Side-chain substitutions in a nanobody against a Methanobacteriales protein

The starting design is a 126-residue nanobody that rests its CDR2 loop against strands and a helix of its target, with CDR3 alongside. The target is a dinitrogenase iron-molybdenum cofactor biosynthesis domain-containing protein from Methanobacteriales.

Target sequence: MKIAVATSDQVNTDHFGRAKGFAIYQWDGDELEFVEYLPTNINPEEKHQWQKGLSILGDCEVIIAAQVGMKAKYGIKKANLKLVEEEGTVEEVLERFIKHEKFMSNL

Starting nanobody: QVQLVESGGGLVQAGGSLRLSCAASGRTSSLKAMGWFRQAQGKEREFVATISLRIGIKYYTNSVKGRFTISRDDATNTVYLQMNSLKPEDTAIYYCAAALQEVGPYSLQDPNFDYWGQGTQVTVSS

Structure prediction before any mutation:
Amino acid sequence: MKIAVATSDQVNTDHFGRAKGFAIYQWDGDELEFVEYLPTNINPEEKHQWQKGLSILGDCEVIIAAQVGMKAKYGIKKANLKLVEEEGTVEEVLERFIKHEKFMSNL
Amino acid sequence: QVQLVESGGGLVQAGGSLRLSCAASGRTSSLKAMGWFRQAQGKEREFVATISLRIGIKYYTNSVKGRFTISRDDATNTVYLQMNSLKPEDTAIYYCAAALQEVGPYSLQDPNFDYWGQGTQVTVSS
């Protein structure tokens, strides 16, 4: 499972459409590994900047971001990606996500 | 103060394996990450692998992905680096390092690590 976390400073989650990039993690059900940071080259003065972010997440299954705008939520849903809106450090939001996924897999 | 002691270095032929160990002692409860850096002769010390101590997130430099595995034993405050498929380019002094702050992809550089071991030599012959 590949997880993308919207972050600009790679310490804290950021807004999906404004983040400077995405930290990509691989989770195999047991261990979590950082894969890469994918910069987005967002220009806030242009339309559809959230689409640039979404376009680089091709093989990801989950997106974690602090906030997500309504048009971006729709685009993420149409791409069949799971969205988690959560503020915190990258490690904190990943910890909560993994704990939830482990709990759900045991139901 | 934290002290880090590396072990497990040595001479090995290309394609071989080594396992490095790093035991941490002292005020270890404040550590947020432990990992490995290496310095080849004539080069700057470079990041190799780090594990977060909170949830075990693993980070690797690209040249070692798929060949090296970092792991930890919380009971003994020990971090390991299993090095497989070794290449002559892996020849270096390997340093254990520990950080007081959580690490992320941009914080895997030398200045973000607060404690360092003395290093252990790894030599890979062709």

Residues are numbered sequentially along each chain, without an antibody numbering scheme. The backbone of binder Lys58 hydrogen-bonds to the backbone of target Leu32 and Phe34. Nearby, binder Ile55, Ile57 and Tyr59 cover a largely hydrophobic patch formed by target Tyr25, Leu32, Phe34 and Leu94. Binder Ser52 and Arg54 engage the target helix at Glu91 and Glu95 respectively, while binder Pro105 and Tyr106 meet a target loop at Gln10.

All complexes here are computer models, and every outcome is a prediction rather than a measurement. Each candidate is built on and compared with the reference, the best design so far.

1. What does Ser52Thr do to a binder residue that hydrogen-bonds to target Glu91? Predicted affinity rises, and this candidate becomes the reference. Threonine keeps the bond and also packs against Glu91, while binder Tyr59 gains a hydrogen bond to target Tyr25. The added methyl group probably improves the fit without sacrificing the hydroxyl.

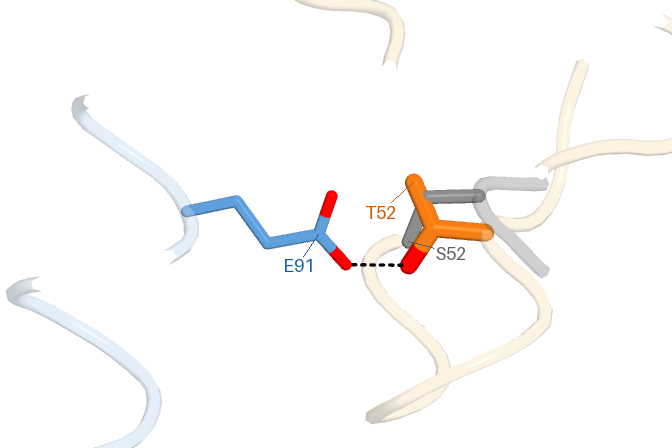
Ser52Thr beside target Glu91, with the old side chain in gray, the new one in orange and the target in blue. The close-ups each come from a single predicted structure, whose polar contacts are dashed; the discussion ignores those that don't recur across predictions.

2. How does Ile57Phe/Tyr59Val/Gly104Tyr fare, given that Ile57 touches target Tyr25, Leu32 and Glu91, Tyr59 meets Tyr25 and Phe34, and Gly104 grazes Gln10? The candidate is expected to be a far weaker binder. It cannot be placed reliably on the target. Reshaping two neighbors on the hydrophobic patch may spoil the fit, though no single substitution can be blamed.

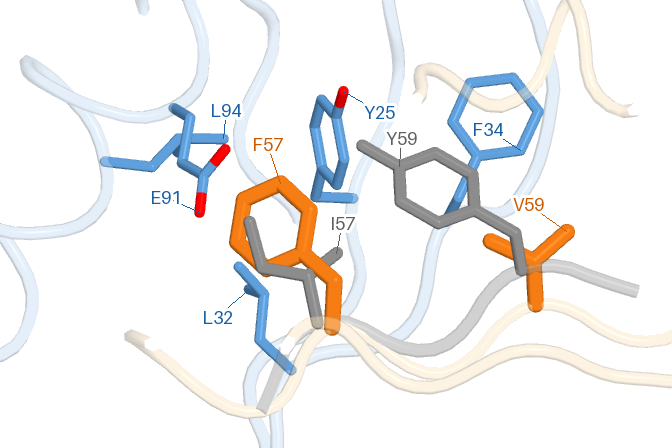
Ile57Phe/Tyr59Val with target Tyr25, Leu32, Phe34, Glu91 and Leu94.

3. What follows from Lys58Ile, where the lysine forms a salt bridge with target Glu31 and lies against Glu33? The substitution is predicted to be harmful. The backbone hydrogen bonds survive and isoleucine touches both glutamates, but the salt bridge goes, and binder Tyr59 loses contact with target Tyr25. A positive side chain probably suits this acidic spot better than a hydrocarbon.

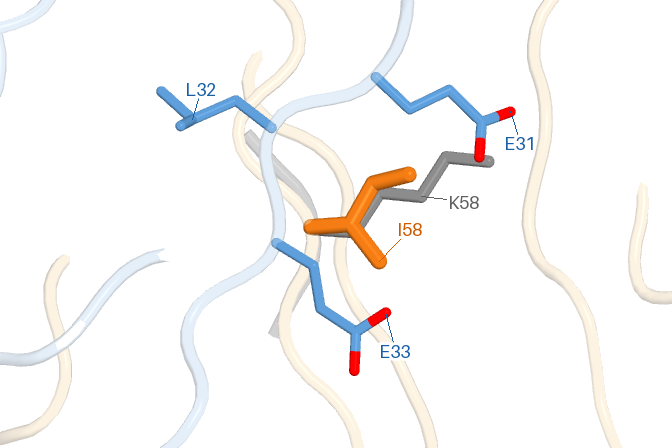
Lys58Ile with target Glu31, Leu32 and Glu33.

4. Does Ile57Met matter at a position nestled against target Tyr25, Leu32 and Glu91? Predicted affinity falls. Methionine reaches the same three residues, and binder Arg54 even gains a salt bridge to target Glu91, so the contacts do not explain the decline. The stiffer, branched isoleucine may simply fit better.

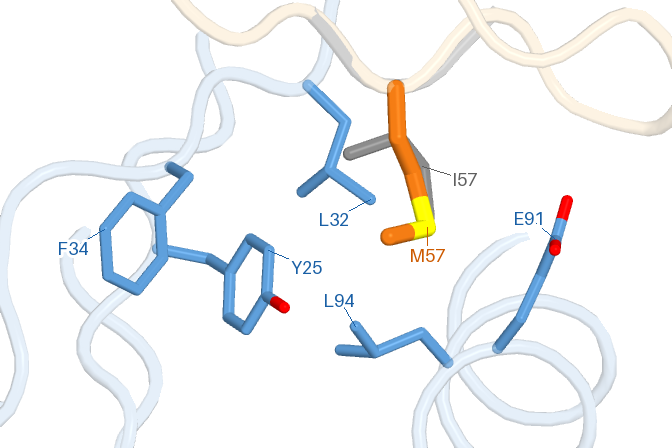
Ile57Met among target Tyr25, Leu32, Phe34, Glu91 and Leu94.

5. What happens when Ile55His replaces a side chain lying on Glu91, Leu94 and Glu95 of the target helix? Predicted affinity falls sharply, and the model settles on no dependable binding arrangement. A polar ring is plausibly a poor match for a site that holds a compact aliphatic group.

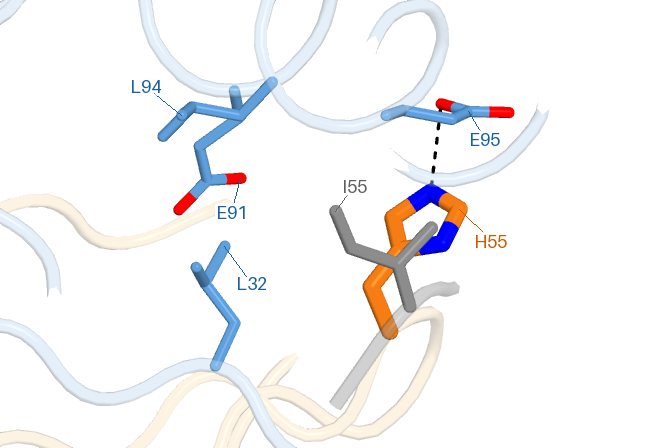
Ile55His with target Leu32, Glu91, Leu94 and Glu95.

6. With Ile55 on the target helix, Glu102 near the like-charged target Glu91 and Glu92, and Gln109 making no lasting contact, what comes of Ile55Val/Glu102Arg/Gln109Gly? A weaker binder is expected. Arg102 forms a salt bridge with target Glu91 and a hydrogen bond with Thr89, but Val55 does not reach target Leu94. Lost packing or a glycine-loosened CDR3 could outweigh the better charge pairing; the effects cannot be separated.

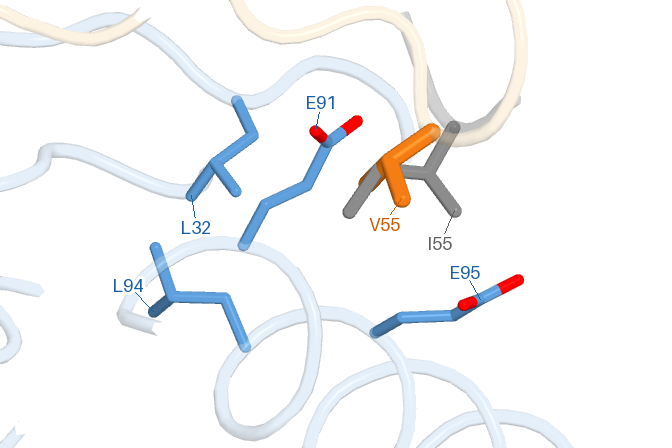
Ile55Val with target Leu32, Glu91, Leu94 and Glu95.

7. What does Arg54Leu/Gly56Asn/Tyr106Trp do, when Arg54 has a salt bridge to target Glu95, Gly56 brushes Leu32, and Tyr106 rests on Asp9 and Gln10? The set is predicted to be harmless but no improvement, so the reference stands. Leu54 lies against target Glu91 and Glu95, Asn56 stays peripheral, and Trp106 touches Gln10. The salt bridge may be dispensable, unless other changes offset its loss.

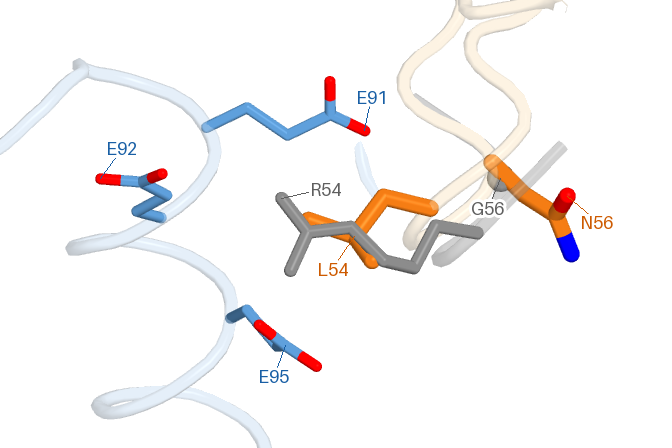
Arg54Leu/Gly56Asn with target Glu91, Glu92 and Glu95.

8. How does Tyr106Asn affect the binder, where the tyrosine leans on target Asp9 and Gln10? It is predicted to be helpful, and it joins Ser52Thr in the reference. Asparagine stays against Gln10 and adds a hydrogen bond to the backbone of Asp9. Its short amide seems to suit this polar loop better than a large ring.

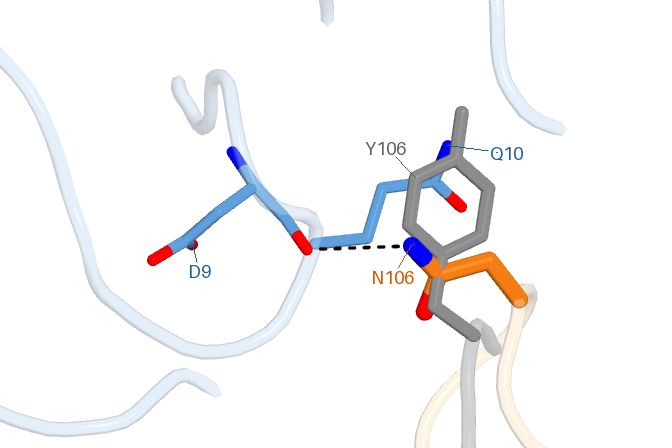
Tyr106Asn beside target Asp9 and Gln10.

9. What is the effect of Gly56His/Tyr59Glu/Asn106Arg, where Gly56 skims target Leu32, Tyr59 engages Tyr25 and Phe34, and Asn106 bonds to the Asp9 backbone? Predicted affinity drops. His56 remains marginal, Glu59 keeps only target Phe34, and Arg106 only Gln10; binder Lys58 also loses contact with target Glu33. The two missing hydrogen bonds may contribute, as may an extra negative charge facing an acidic target.

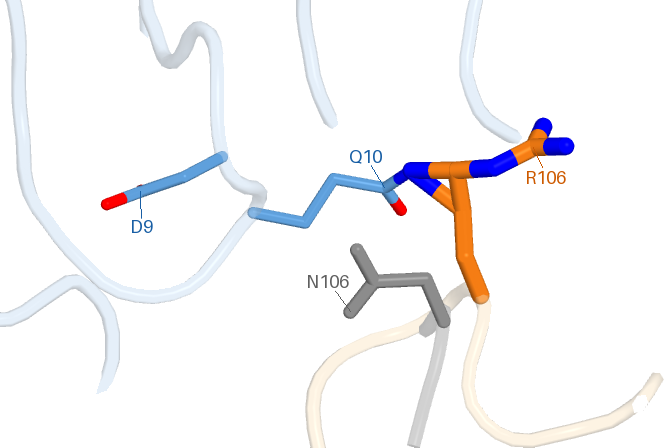
Asn106Arg beside target Asp9 and Gln10.

10. What does Ile55Lys bring to a position touching target Glu91, Leu94 and Glu95? The candidate is expected to be a much weaker binder, and it has no trustworthy modeled placement. Despite the flanking glutamates, this site apparently needs nonpolar cover for Leu94 more than an opposite charge.

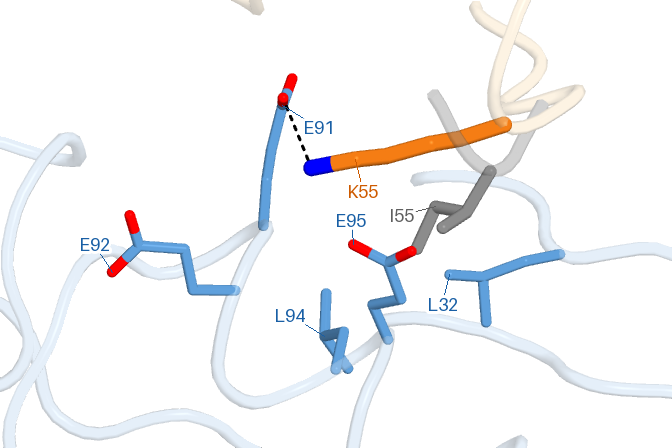
Ile55Lys with target Leu32, Glu91, Glu92, Leu94 and Glu95.

11. How does Pro105Asp fare, with the proline sitting against target Gln10 and Phe34? Predicted affinity is about unchanged, and the reference is kept. Asp105 still touches Phe34, and its backbone hydrogen-bonds to Gln10, while binder Tyr59 loses its packing against target Tyr25. The gain and loss may roughly cancel.

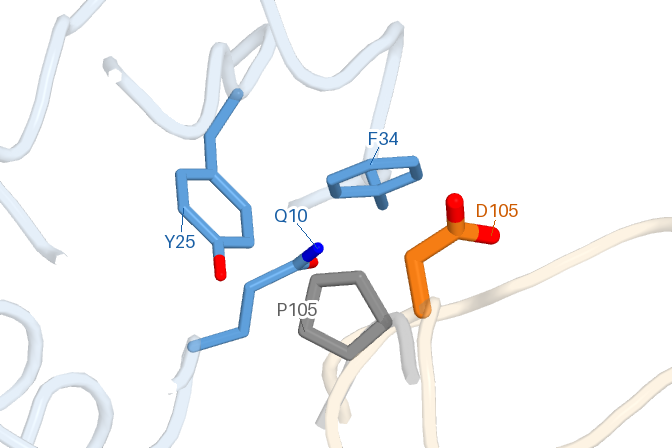
Pro105Asp with target Gln10, Tyr25 and Phe34.

12. What results from Ile55Thr/Ile57Asp/Asn106Trp, when the isoleucines cover target Tyr25, Leu32 and part of the helix, and Asn106 bonds to target Asp9? The combination is predicted to be very harmful. No reliable complex emerges. Placing polar and charged groups on the hydrophobic patch is a likely cause, although the tryptophan's share is unknown.

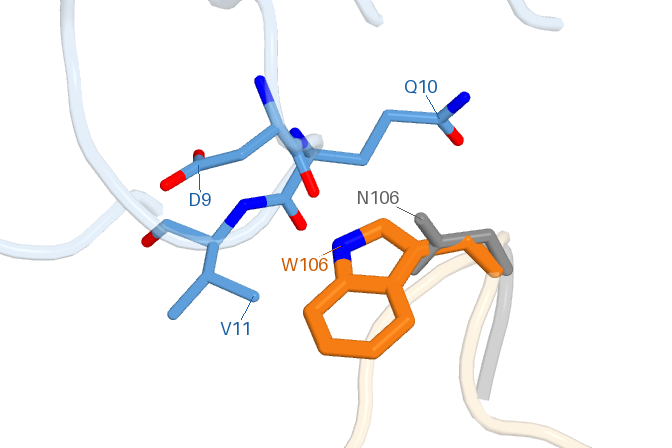
Asn106Trp near target Asp9, Gln10 and Val11, with the candidate laid onto the reference's pose.

13. Does Tyr59His make a difference, where the tyrosine hydrogen-bonds to target Tyr25 and lies against both Tyr25 and Phe34? This candidate is expected to be a weaker binder. Histidine retains only Phe34. Elsewhere the binder loses contacts from Lys58 to target Glu33 and from Glu102 to target Thr89, though Arg54 gains a salt bridge to target Glu92. The larger tyrosine ring probably covers this aromatic surface better.

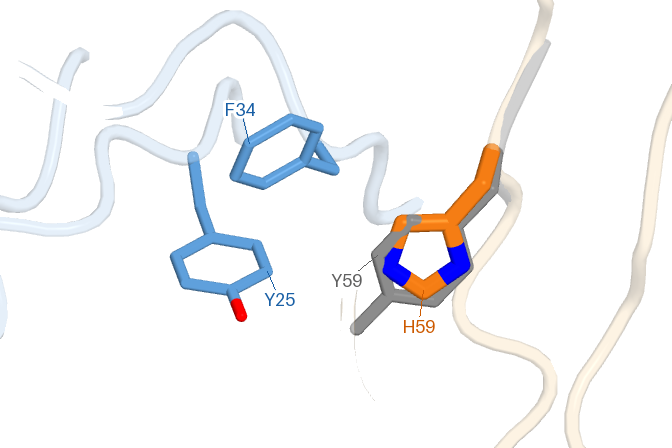
Tyr59His beside target Tyr25 and Phe34.

14. What about Met34Val, at a binder CDR1 position with no persistent target contact? It is predicted to be harmless, with no gain, and is not carried forward. Valine also stays off the target, which probably explains the indifference.

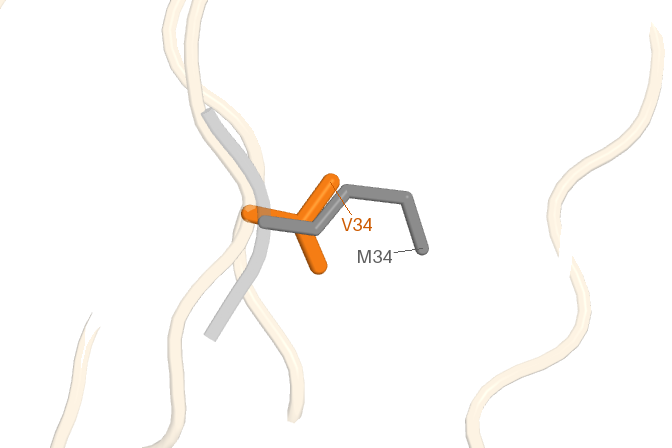
Met34Val in the binder, with no target residue near enough to draw.

15. How does Arg54Tyr/Ile55Tyr/Ile57Met compare, given that Arg54 pairs with target Glu95, Ile55 lies on the same helix, and Ile57 touches Tyr25, Leu32 and Glu91? Predicted affinity falls steeply, leaving the binder's position uncertain. Ile57Met is already unfavorable alone, and a bulky ring at position 55 may add crowding.

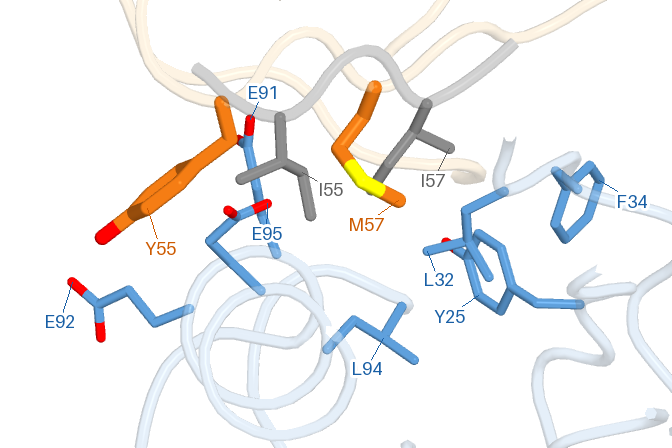
Ile55Tyr/Ile57Met among target residues including Tyr25, Leu32, Glu91 and Leu94.

16. What does Pro105Val do at the proline's contact with target Gln10 and Phe34? The substitution is predicted to be harmful. Valine touches the same pair, so the contacts offer no explanation. It may give up proline's rigidity without supplying the hydrogen bond seen with aspartate.

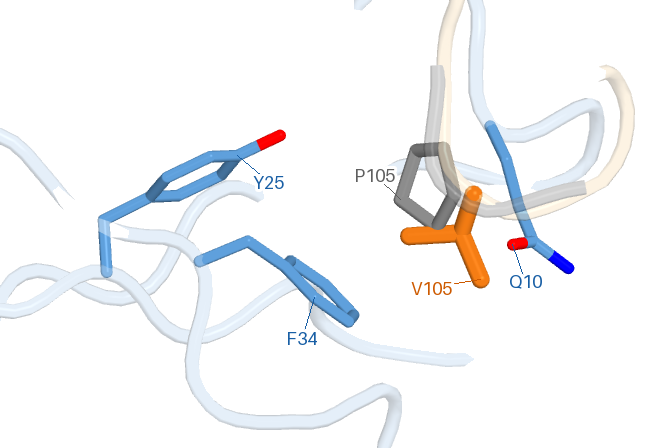
Pro105Val with target Gln10, Tyr25 and Phe34.

17. What happens with Ile55Asn/Ile57Trp/Tyr59Ile, whose original residues together span target Tyr25, Leu32, Phe34 and the helix around Leu94? A far weaker binder is expected, and no convincing bound arrangement is found. Polarity at 55, bulk at 57 and loss of the ring at 59 could each disturb the patch.

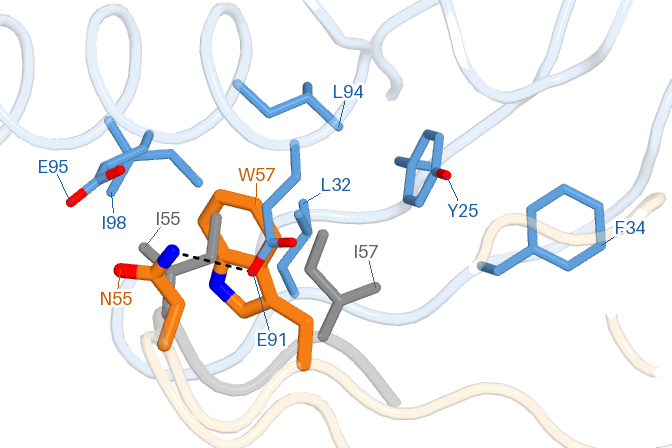
Ile55Asn/Ile57Trp among target residues including Tyr25, Leu32, Phe34 and Leu94.

18. How does the binder respond to Gly56Tyr, where glycine only grazes target Leu32? Predicted affinity holds about level, and the reference stays. Tyrosine makes hardly any contact either, suggesting that a side chain here points away from the interface.

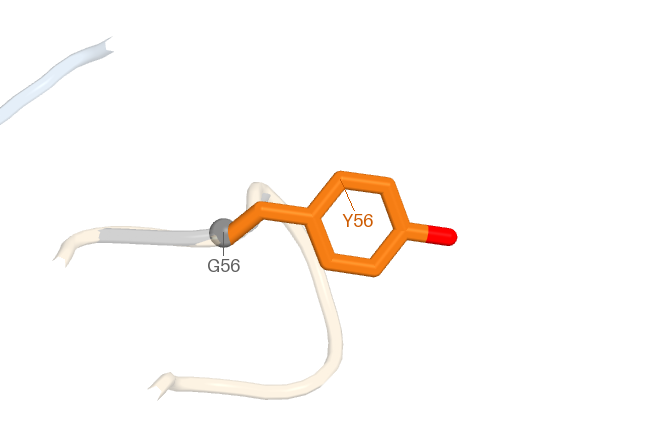
Gly56Tyr, with no target residue near enough to draw.

19. What comes of Ile55Val/Lys58Arg/Pro105Asp, with Ile55 on the target helix, Lys58 in a salt bridge to target Glu31, and Pro105 against Gln10 and Phe34? Predicted affinity rises, and all three enter the reference. Val55 touches target Leu32, Glu91, Leu94 and Glu95, and its backbone hydrogen-bonds to Glu91. Arg58 keeps the backbone pairing and lies against target Glu31 and Glu33 without the salt bridge, while the Asp105 backbone bonds to target Gln10. Binder Ile57 trades target Glu91 for Leu94, and binder Tyr59 lets go of Tyr25. Closer packing around Leu32 and Leu94 may explain the gain, but no substitution earns the credit alone: Pro105Asp by itself is neutral, and Ile55Val also appears in an unfavorable set.

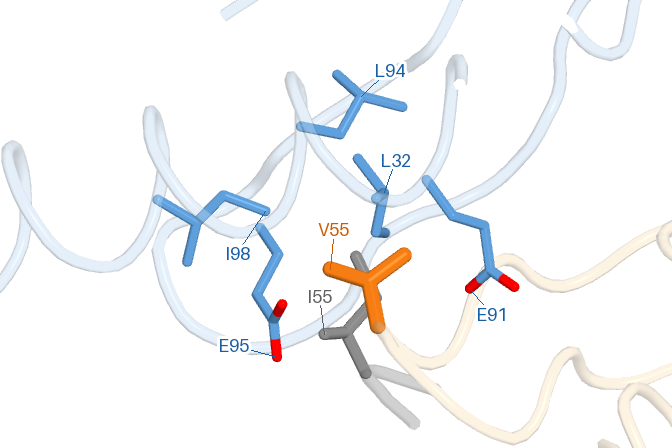
Ile55Val with target Leu32, Glu91, Leu94, Glu95 and Ile98.

The best design overall carries Ser52Thr/Ile55Val/Lys58Arg/Pro105Asp/Tyr106Asn. It is expected to be a far stronger binder than the starting nanobody, and its interface is modeled with confidence.

Final sequence: QVQLVESGGGLVQAGGSLRLSCAASGRTSSLKAMGWFRQAQGKEREFVATITLRVGIRYYTNSVKGRFTISRDDATNTVYLQMNSLKPEDTAIYYCAAALQEVGDNSLQDPNFDYWGQGTQVTVSS

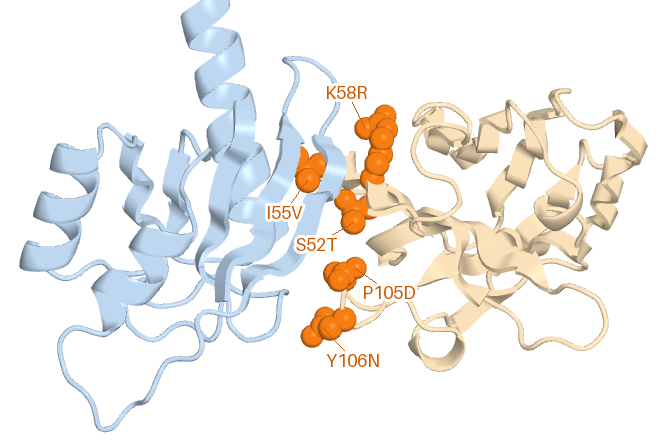
The whole final complex, with the target in pale blue, the binder in pale orange and the side chains that differ from the start as orange spheres.

For this target, the predictions favor a CDR2 that covers the hydrophobic patch with closely fitting side chains: isoleucine or valine at binder position 55, isoleucine at 57 and tyrosine at 59. At 58 they favor backbone pairing with target Leu32 and Phe34, together with lysine or arginine beside Glu31 and Glu33. Around this core, small hydrogen-bonding residues do best, namely binder Thr52 against target Glu91 and binder Asn106 against the Asp9 backbone. Binder position 105 accepts proline or aspartate, while 34 and 56 appear tolerant and offer little gain.

The predictions argue most strongly against bulky, polar or charged replacements at binder positions 55 and 57. Every large predicted loss involves one or both, although only at 55 do single substitutions show it. Methionine at 57, isoleucine at 58, histidine at 59 and valine at 105 are also disfavored. Although the site is rich in glutamates, several candidates gain a salt bridge and still lose predicted affinity, so the models favor preserving the nonpolar fit ahead of adding charge pairs.